Researcher: The site on this pyridoxamine 5'-phosphate oxidase from Nocardioides is mostly beta strand, with greasy side chains lying among charged groups and backbone that can form hydrogen bonds. How does a 63-residue minibinder cover the greasy parts while giving the polar ones suitable partners?

The target is: MSIPVEIADLAAALEDFGAGYLLTVSTSAGVKAVTVEPTLEGGTLLVRAPGRGTLANLAAHEAVTVLFPPREPRGHTLLVDGTATACGDTGEDVRVEPTGAVLHRPADHADGPPAPGAGGCGHDCTPVT

The starting binder is: MSFAEYMLAGGSPIFKRVVEELGLEEPSEKAFDGFIAAVERAVEEGRDEVTSEELRRYIEAYS

This is the structural model for those sequences.
């Protein structure tokens, strides 16, 4: 279930969250998730130096999501969808232009399904904490 | 808003790309929750990358 967040309200919404994760996709459908502390400047998110892997992914596919996990158990995750381009003097930073944002919780019960490696195995699985 | 409305409004382009590249069926909210869980698991383990194989496993298990 998702509660829309207007881009104009993003600054206020971000006050309830800490660090986030910048999600980018490779040409092989892998996802890179880098911890970031974006700064909201004039309606865009500035991300300092997220790394060469992230920059390489963005060169191939500009779409991103910035995921901010809840600070509280069972809280909402803030998902900021958008497009990103390299910026800064040497192209090492990233600027995200938001195209939409939502507060999201799992649709089913708060617990969600177990992780695949944990749920189907029996007794050799590594428990998640 | 419903998950379907979120998707129609252009939401979660990363998830949509992953679903397309993996050749998976129309994404459900449970599949999306699997995608999110895979990312969060990697971060908790100190990894900064989730392979396409791991993403498929999570999405299929949640769906």
């Amino acid at each position: 279930m998702s509660i829309p967040v207007e881009i104009a309200d993003l600054a206020a919404a971000l006050e309830d969250f800490g660090a986030g994760y910048l999600l980018t996709v490779s040409t092989s459908a892998g996802v890179k998730a880098v911890t970031v502390e974006p700064t909201l400047e004039g309606g865009t998110l500035l991300v300092r130096a997220p790394g060469r892997g992230t920059l390489a992914n963005l060169a191939a596919h500009e779409a991103v999501t910035v995921l901010f996990p809840p600070r509280e158990p069972r809280g909402h995750t803030l998902l900021v969808d958008g497009t990103a381009t390299a910026c800064g003097d040497t192209g090492e930073d990233v600027r995200v232009e938001p195209t939409g944002a939502v507060l999201h919780r799992p649709a089913d019960h708060a617990d969600g399904p177990p992780a695949p490696g944990a749920g189907g195995c029996g007794h050799d699985c590594t428990p998640v904490t | 808003m419903s998950f379907a409305e979120y998707m129609l409004a252009g939401g979660s382009p990363i998830f949509k790309r992953v679903v397309e590249e993996l050749g998976l069926e129309e994404p459900s909210e449970k599949a999306f929750d699997g995608f999110i869980a895979a990312v969060e698991r990697a971060v908790e383990e100190g990894r900064d990358e989730v392979t396409s194989e791991e993403l498929r496993r999570y999405i299929e298990a949640y769906s």

Modeller: Every structure and outcome here comes from prediction, and none from a binding measurement. The starting binder, our current lead, sets helix 2 against the target's Val25 and Ala63, and helix 3 against its Leu23, Leu79 and His104. Binder Asp48 and Val50 pair with the backbone of target Ala33 and Val31.

Researcher: Each round makes swaps in the current lead and is compared with it. What does Met1→Leu do at the binder's tip?

Modeller: Computed binding holds steady, so the lead stays. Like methionine, leucine touches target Pro4 and hydrogen-bonds to target Ser2 backbone to backbone, a bond that needs no particular side chain.

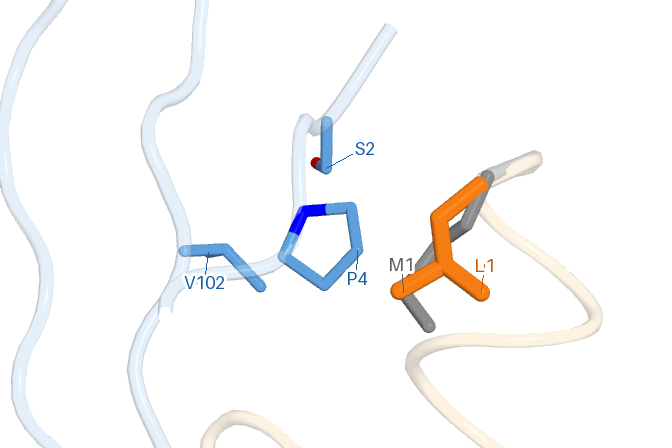
Met1→Leu beside target Ser2, Pro4 and Val102, with the old side chain gray, the new one orange and target residues blue. Dashes in these pictures mark polar contacts in a single prediction; only those that persist from model to model count as bonds in the text.

Researcher: What about Ile14→Leu, Phe32→Met and Glu49→Gln?

Modeller: The trio scores level with the lead and is dropped. Leu14 keeps isoleucine's nonpolar contacts and adds target Leu23, while Met32 still covers target Leu79 and His104. Gln49 trades a salt bridge with target Lys32 for hydrogen bonds to target Ser26 and the Val31 backbone. Contacts are largely preserved or replaced, which may explain the tie.

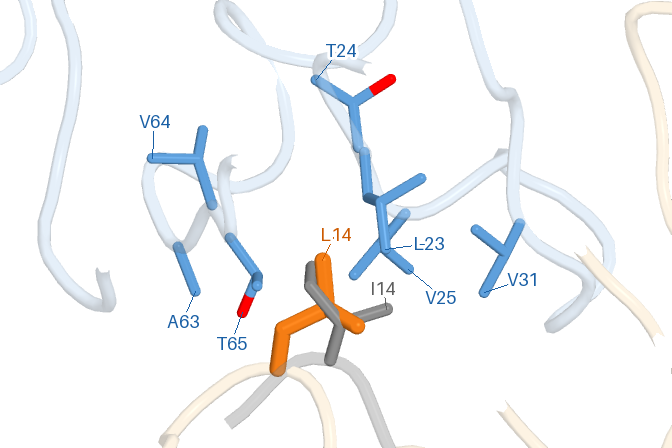
Ile14→Leu among target Leu23, Val25, Ala63 and Val64.

Researcher: And Lys30→Arg, in helix 3?

Modeller: Predicted binding is essentially unchanged, and lysine stays. Both side chains are positive, and neither makes lasting contact with the target.

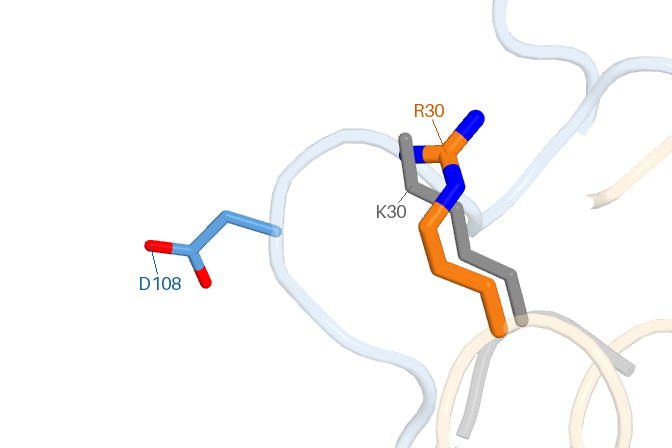
Lys30→Arg with target Asp108.

Researcher: How does Phe32→Ser fare in the same helix?

Modeller: Computed binding goes down, so phenylalanine stays. Its ring lies against target Leu79 and His104, whereas small, polar serine has no stable contact. Binder Phe3 picks up those partners, apparently without making up the loss. Since methionine is tolerated, I infer a need for nonpolar bulk, aromatic or otherwise.

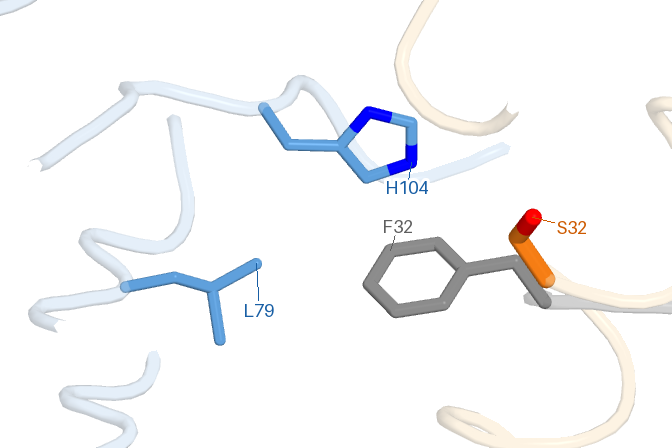
Phe32→Ser beside target Leu79 and His104.

Researcher: What happens with Glu21→Asp, in helix 2?

Modeller: It scores about the same and is not kept. Glutamate rests against target Ala29, which the shorter aspartate only grazes. That contact seems to contribute little.

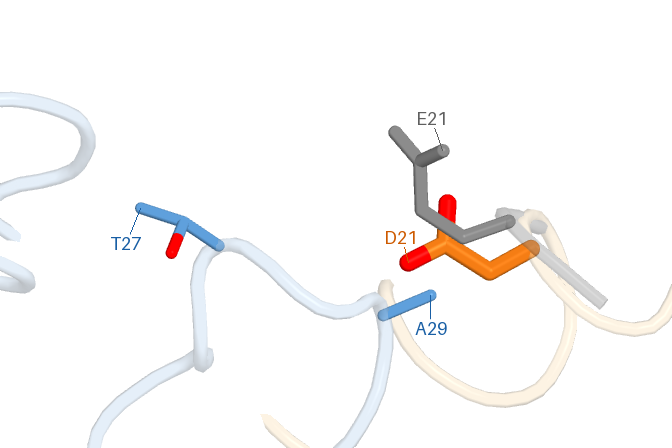
Glu21→Asp near target Thr27 and Ala29.

Researcher: And Arg17→Leu, a turn earlier?

Modeller: This is expected to be a stronger binder, and it becomes the current lead. Both residues touch target Val25 and His61, but leucine does so without bringing a charge to the nonpolar valine, which plausibly helps. Nearby, binder Ile14 gains target Leu23 and Thr65 while losing Thr24.

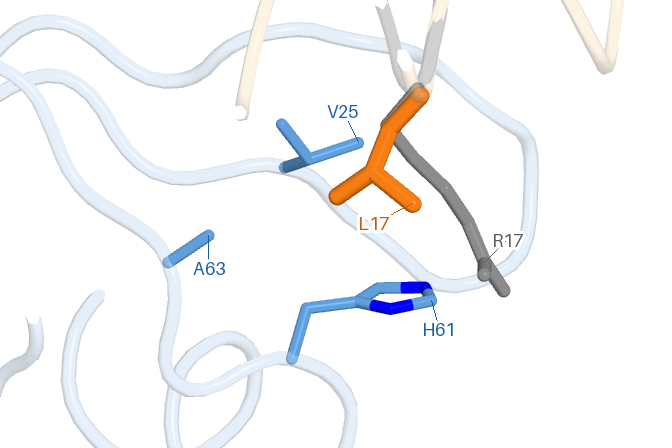
Arg17→Leu beside target Val25, His61 and Ala63.

Researcher: What comes of Pro13→Lys, Ile14→Thr and Leu17→Pro?

Modeller: Together they score below the lead and are discarded. Lys13 exchanges target Asp81 for Thr99. Thr14 hydrogen-bonds to target Thr65 but loses Leu23 and Ala63, and Pro17 hardly reaches target Val25 and His61. Thinner nonpolar coverage and a proline inside a helix are both plausible costs.

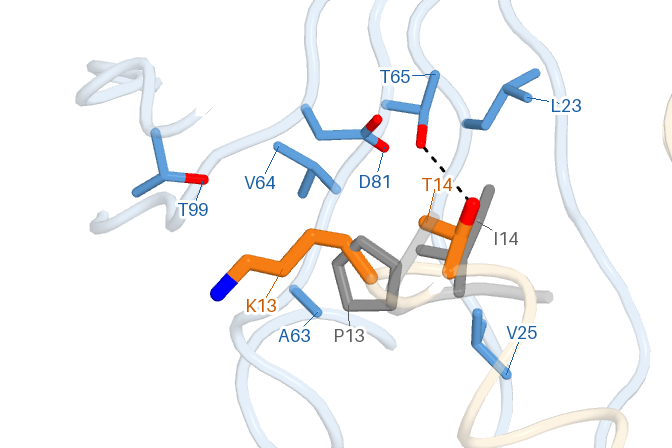
Ile14→Thr and Pro13→Lys with target Leu23, Val25, Thr65, Asp81 and Thr99.

Researcher: How about Ser12→Ala, Glu21→Arg and Glu40→Leu?

Modeller: Computed binding goes up, and all three enter the lead. Ala12 keeps the backbone hydrogen bond to target Asp81. Where Glu21 touched target Ala29, the longer Arg21 donates a hydrogen bond to the target's Ser26 backbone. Leu40 meets target Pro69, giving up glutamate's contact with target Leu67 and hydrogen bond to Thr77. Either new contact could help, but their effects cannot be separated.

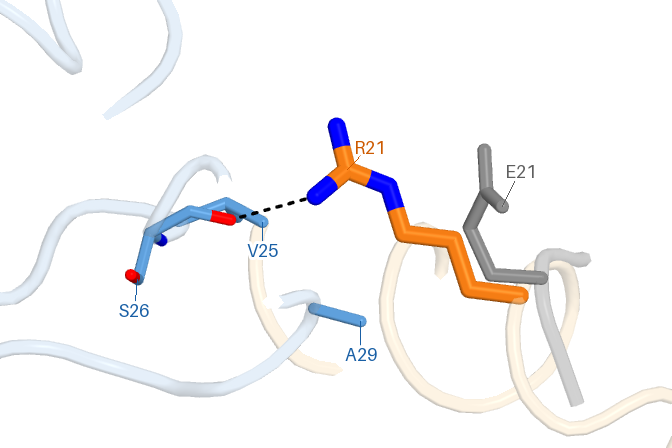
Glu21→Arg near target Val25, Ser26 and Ala29.

Researcher: What does Asp33→Tyr do, in helix 3?

Modeller: It scores on a par with the lead, so aspartate remains. Asp33 hydrogen-bonds to target His104 and the Ala107 backbone, and touches Pro106. Tyrosine lies against those same residues and bonds to the target's Met1 backbone instead. Broader contact may offset the lost polar bonds.

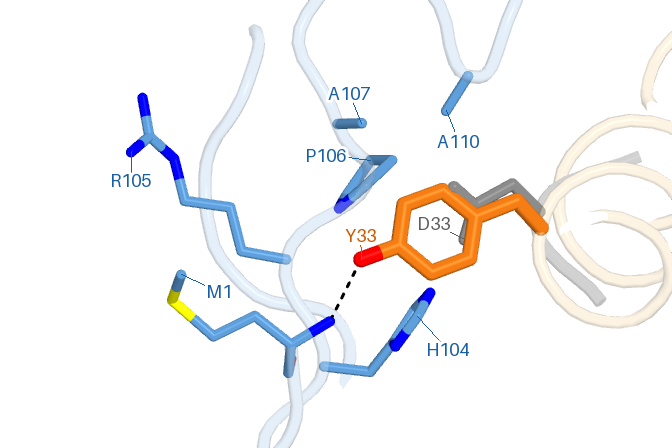
Asp33→Tyr with target Met1, His104, Pro106 and Ala107.

Researcher: And Met1→Gln, Ile14→Val and Glu60→Arg?

Modeller: This version scores above the lead and replaces it. Gln1 keeps methionine's contacts, and position 60 in helix 4 has no regular target partner either way. The smaller Val14 retains target Leu23, Val25 and Val64, gains Thr65, and loses Thr24, Val31 and Ala63. Binder Tyr6 also gains target Ser2. Valine may fit more comfortably, but the contacts give no clear explanation.

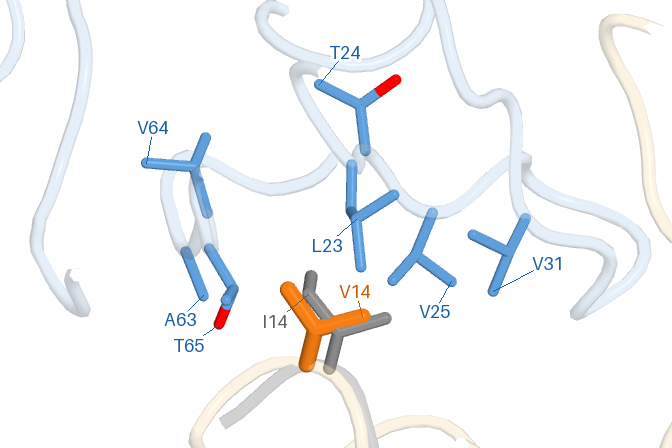
Ile14→Val among target Leu23, Val25, Val64 and Thr65.

Researcher: What follows from Pro13→Val, Arg21→Pro and Glu29→Pro?

Modeller: A weaker binder is expected, so the lead stands. Val13 adds a backbone hydrogen bond to target Asp81. However, Pro21 loses the bonds arginine makes in this lead, to target His61 and the Thr27 backbone, and Pro29 loses glutamate's bond to the target's Met1 backbone. The binder shifts, and its Tyr6 lets go of target Asp81 and Val102. The new prolines may also strain their helices.

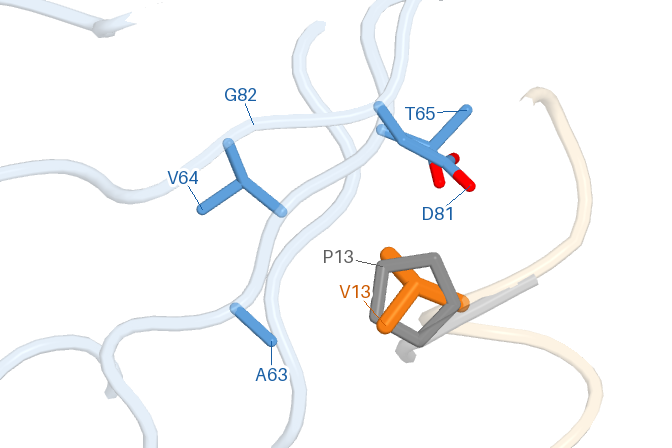
Pro13→Val near target Ala63, Thr65 and Asp81.

Researcher: What about Gln1→Met, Leu17→Arg and Ser52→Ala?

Modeller: Computed binding falls sharply, and none is kept. The binder sits in a different orientation, with Arg17 leaving target Val25 and His61 for Thr65 and a salt bridge to Asp81. Binder Met1 loses its partners, and Ala52 only skims target Ala29. Met1 and Arg17 both occur in the starting binder, so neither forces this rearrangement alone.

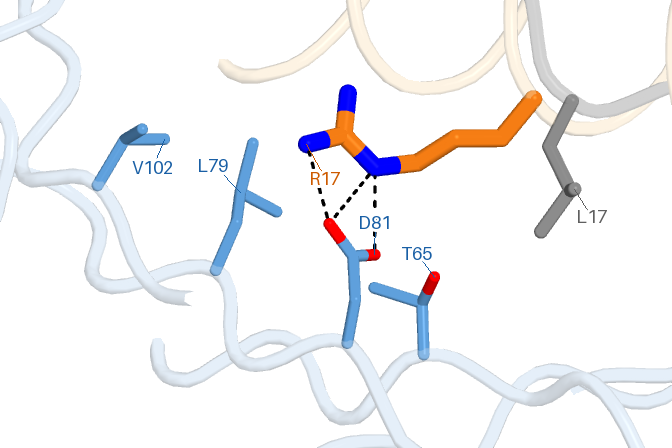
Leu17→Arg with target Thr65, Leu79, Asp81 and Val102, the old binder overlaid on the new placement.

Researcher: And Gln1→Met with Tyr6→Arg and Pro13→Arg?

Modeller: That scores far below the lead, which stays. Arg13 adds hydrogen bonds to target Asp81, Gly82 and Thr83. But binder Met1 again comes away, and Arg6, in helix 1, loses tyrosine's contact with target Val102 and hydrogen bond to Asp81. The added polar bonds apparently cannot compensate.

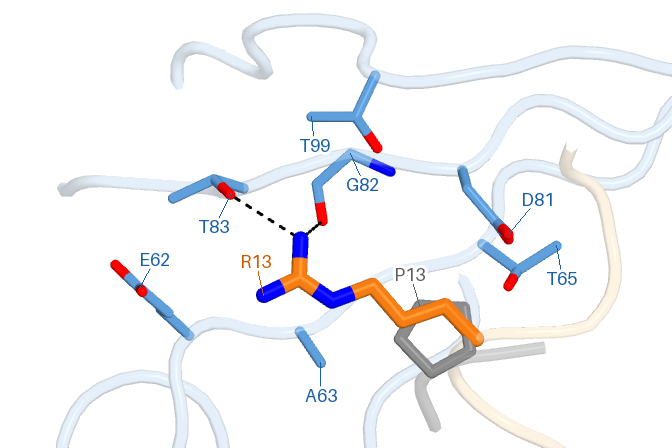
Pro13→Arg near target Ala63, Asp81, Gly82 and Thr83.

Researcher: How do Pro13→Trp, Val43→Lys and Leu55→Lys fare?

Modeller: They are expected to make a much weaker binder and are dropped. Trp13 reaches target His61 and Thr83 but leaves Asp81. Both lysines find target backbone to bond with, yet Lys43 sits against target Tyr21 and Lys55 against target Val31, where nonpolar residues were. Those charges may be costly, and binder Leu17 also loses target Val25.

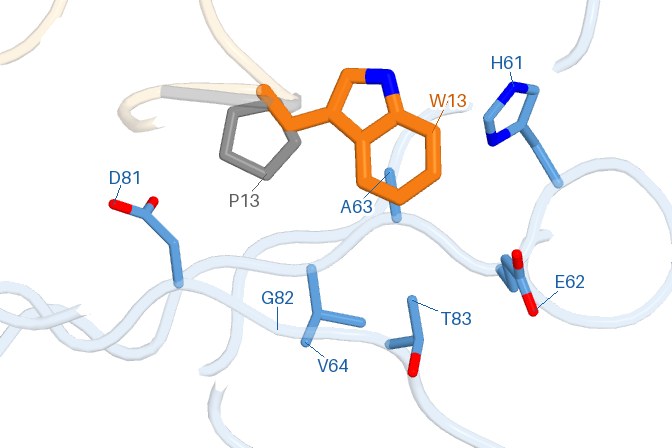
Pro13→Trp with target His61, Ala63, Asp81 and Thr83.

Researcher: What of Val39→Ile, Arg47→Leu and Val50→Thr?

Modeller: Computed binding drops steeply, so the lead is retained. In the lead, Val39 touches target Leu23, Arg47 brushes target Ala33, and Val50 pairs with the target's Val31 backbone. The variant cannot be placed reliably on the target, so its contacts offer no explanation.

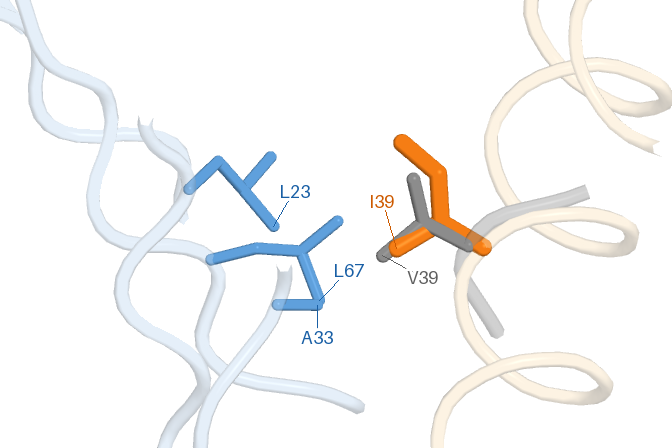
Val39→Ile with target Leu23, Ala33 and Leu67.

Researcher: And Phe35→Met, Asp48→Asn and Glu49→Arg?

Modeller: Predicted binding stays level, and the lead is unchanged. Met35 loses phenylalanine's faint contact with target Leu23 and Val31. The loop's salt bridges to target Lys32 vanish, and Arg49 even puts a positive charge beside it. Asn48 still pairs with the target's Ala33 backbone, suggesting that this pairing matters more than charge.

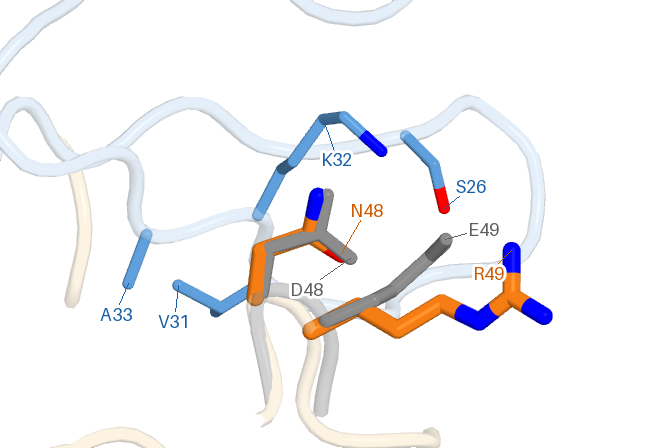
Asp48→Asn and Glu49→Arg near target Val31, Lys32 and Ala33.

Researcher: What happens with Tyr6→His, Val14→Arg and Leu40→Phe?

Modeller: The variant scores well below the lead and is set aside. His6 loses the bond to target Asp81 and scarcely reaches Val102. Arg14 brings a charged side chain against target Leu23 and Val25 and loses Val64. Either could outweigh Phe40 adding target Leu67 to its Pro69 contact.

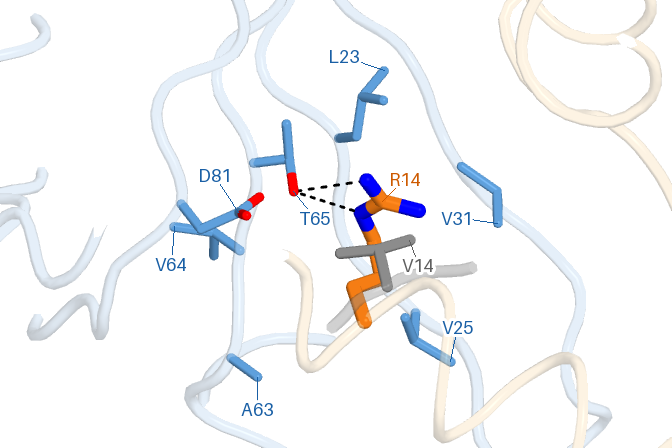
Val14→Arg among target Leu23, Val25, Val64 and Thr65.

Researcher: What about Leu17→Ala, Leu40→Thr and Asp48→Pro?

Modeller: Computed binding shows no real change, so the lead holds. Ala17 keeps target Val25 but loses His61, and Thr40 trades target Pro69 for Tyr21. Pro48 loses the salt bridge to target Lys32 while preserving the backbone bond to Ala33. Leucine therefore seems dispensable at 17 and 40, at least in this combination.

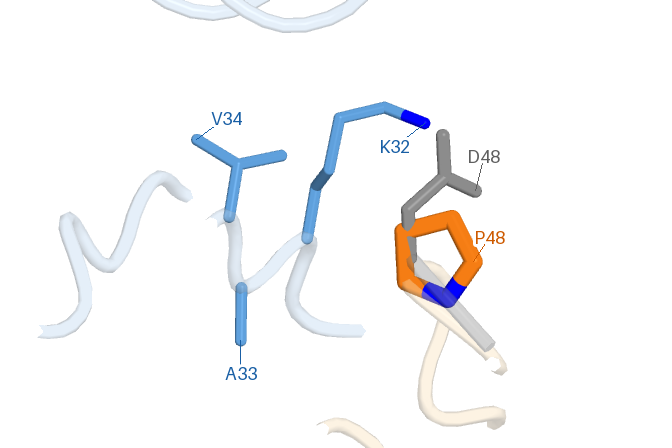
Asp48→Pro beside target Lys32, Ala33 and Val34.

Researcher: Which design comes out best overall?

Modeller: The current lead, carrying Met1→Gln, Ser12→Ala, Ile14→Val, Arg17→Leu, Glu21→Arg, Glu40→Leu and Glu60→Arg. It is expected to be a much stronger binder than the start, and its interface is predicted with confidence.

Its sequence is: QSFAEYMLAGGAPVFKLVVERLGLEEPSEKAFDGFIAAVLRAVEEGRDEVTSEELRRYIRAYS

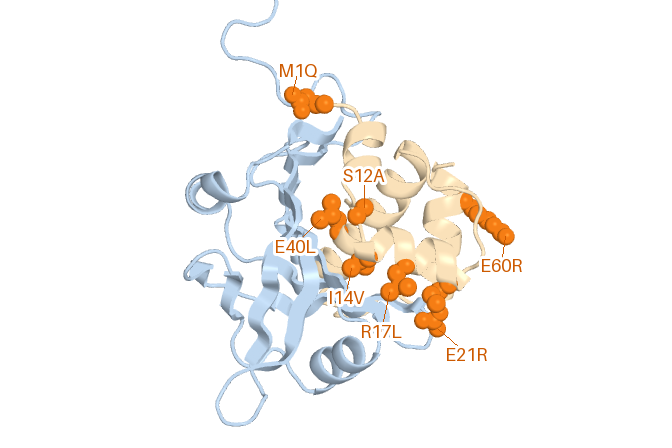
The final complex, with the target pale blue, the binder pale orange and side chains that differ from the start as orange spheres.

Researcher: So what does this target want from a binder?

Modeller: The predictions favor nonpolar coverage bordered by hydrogen bonds. Binder position 14 suits an aliphatic residue against target Leu23, Val25 and Val64, and position 17 an uncharged one such as leucine over target Val25. Position 32 needs nonpolar bulk against target Leu79 and His104. The best design also keeps Ile36, Val39, Val43 and Leu55 on the target's strands, though none is tested alone.

Around that patch, they favor binder Tyr6 and Pro13 beside target Asp81, Arg21 reaching the target backbone near Thr27, and backbone pairing from positions 48 and 50. The salt bridges to target Lys32 appear optional.

They argue against shrinking position 32 to serine. More tentatively, because these swaps come in groups, they argue against charges at 14, 43 or 55, new prolines in the helices, and giving up Tyr6.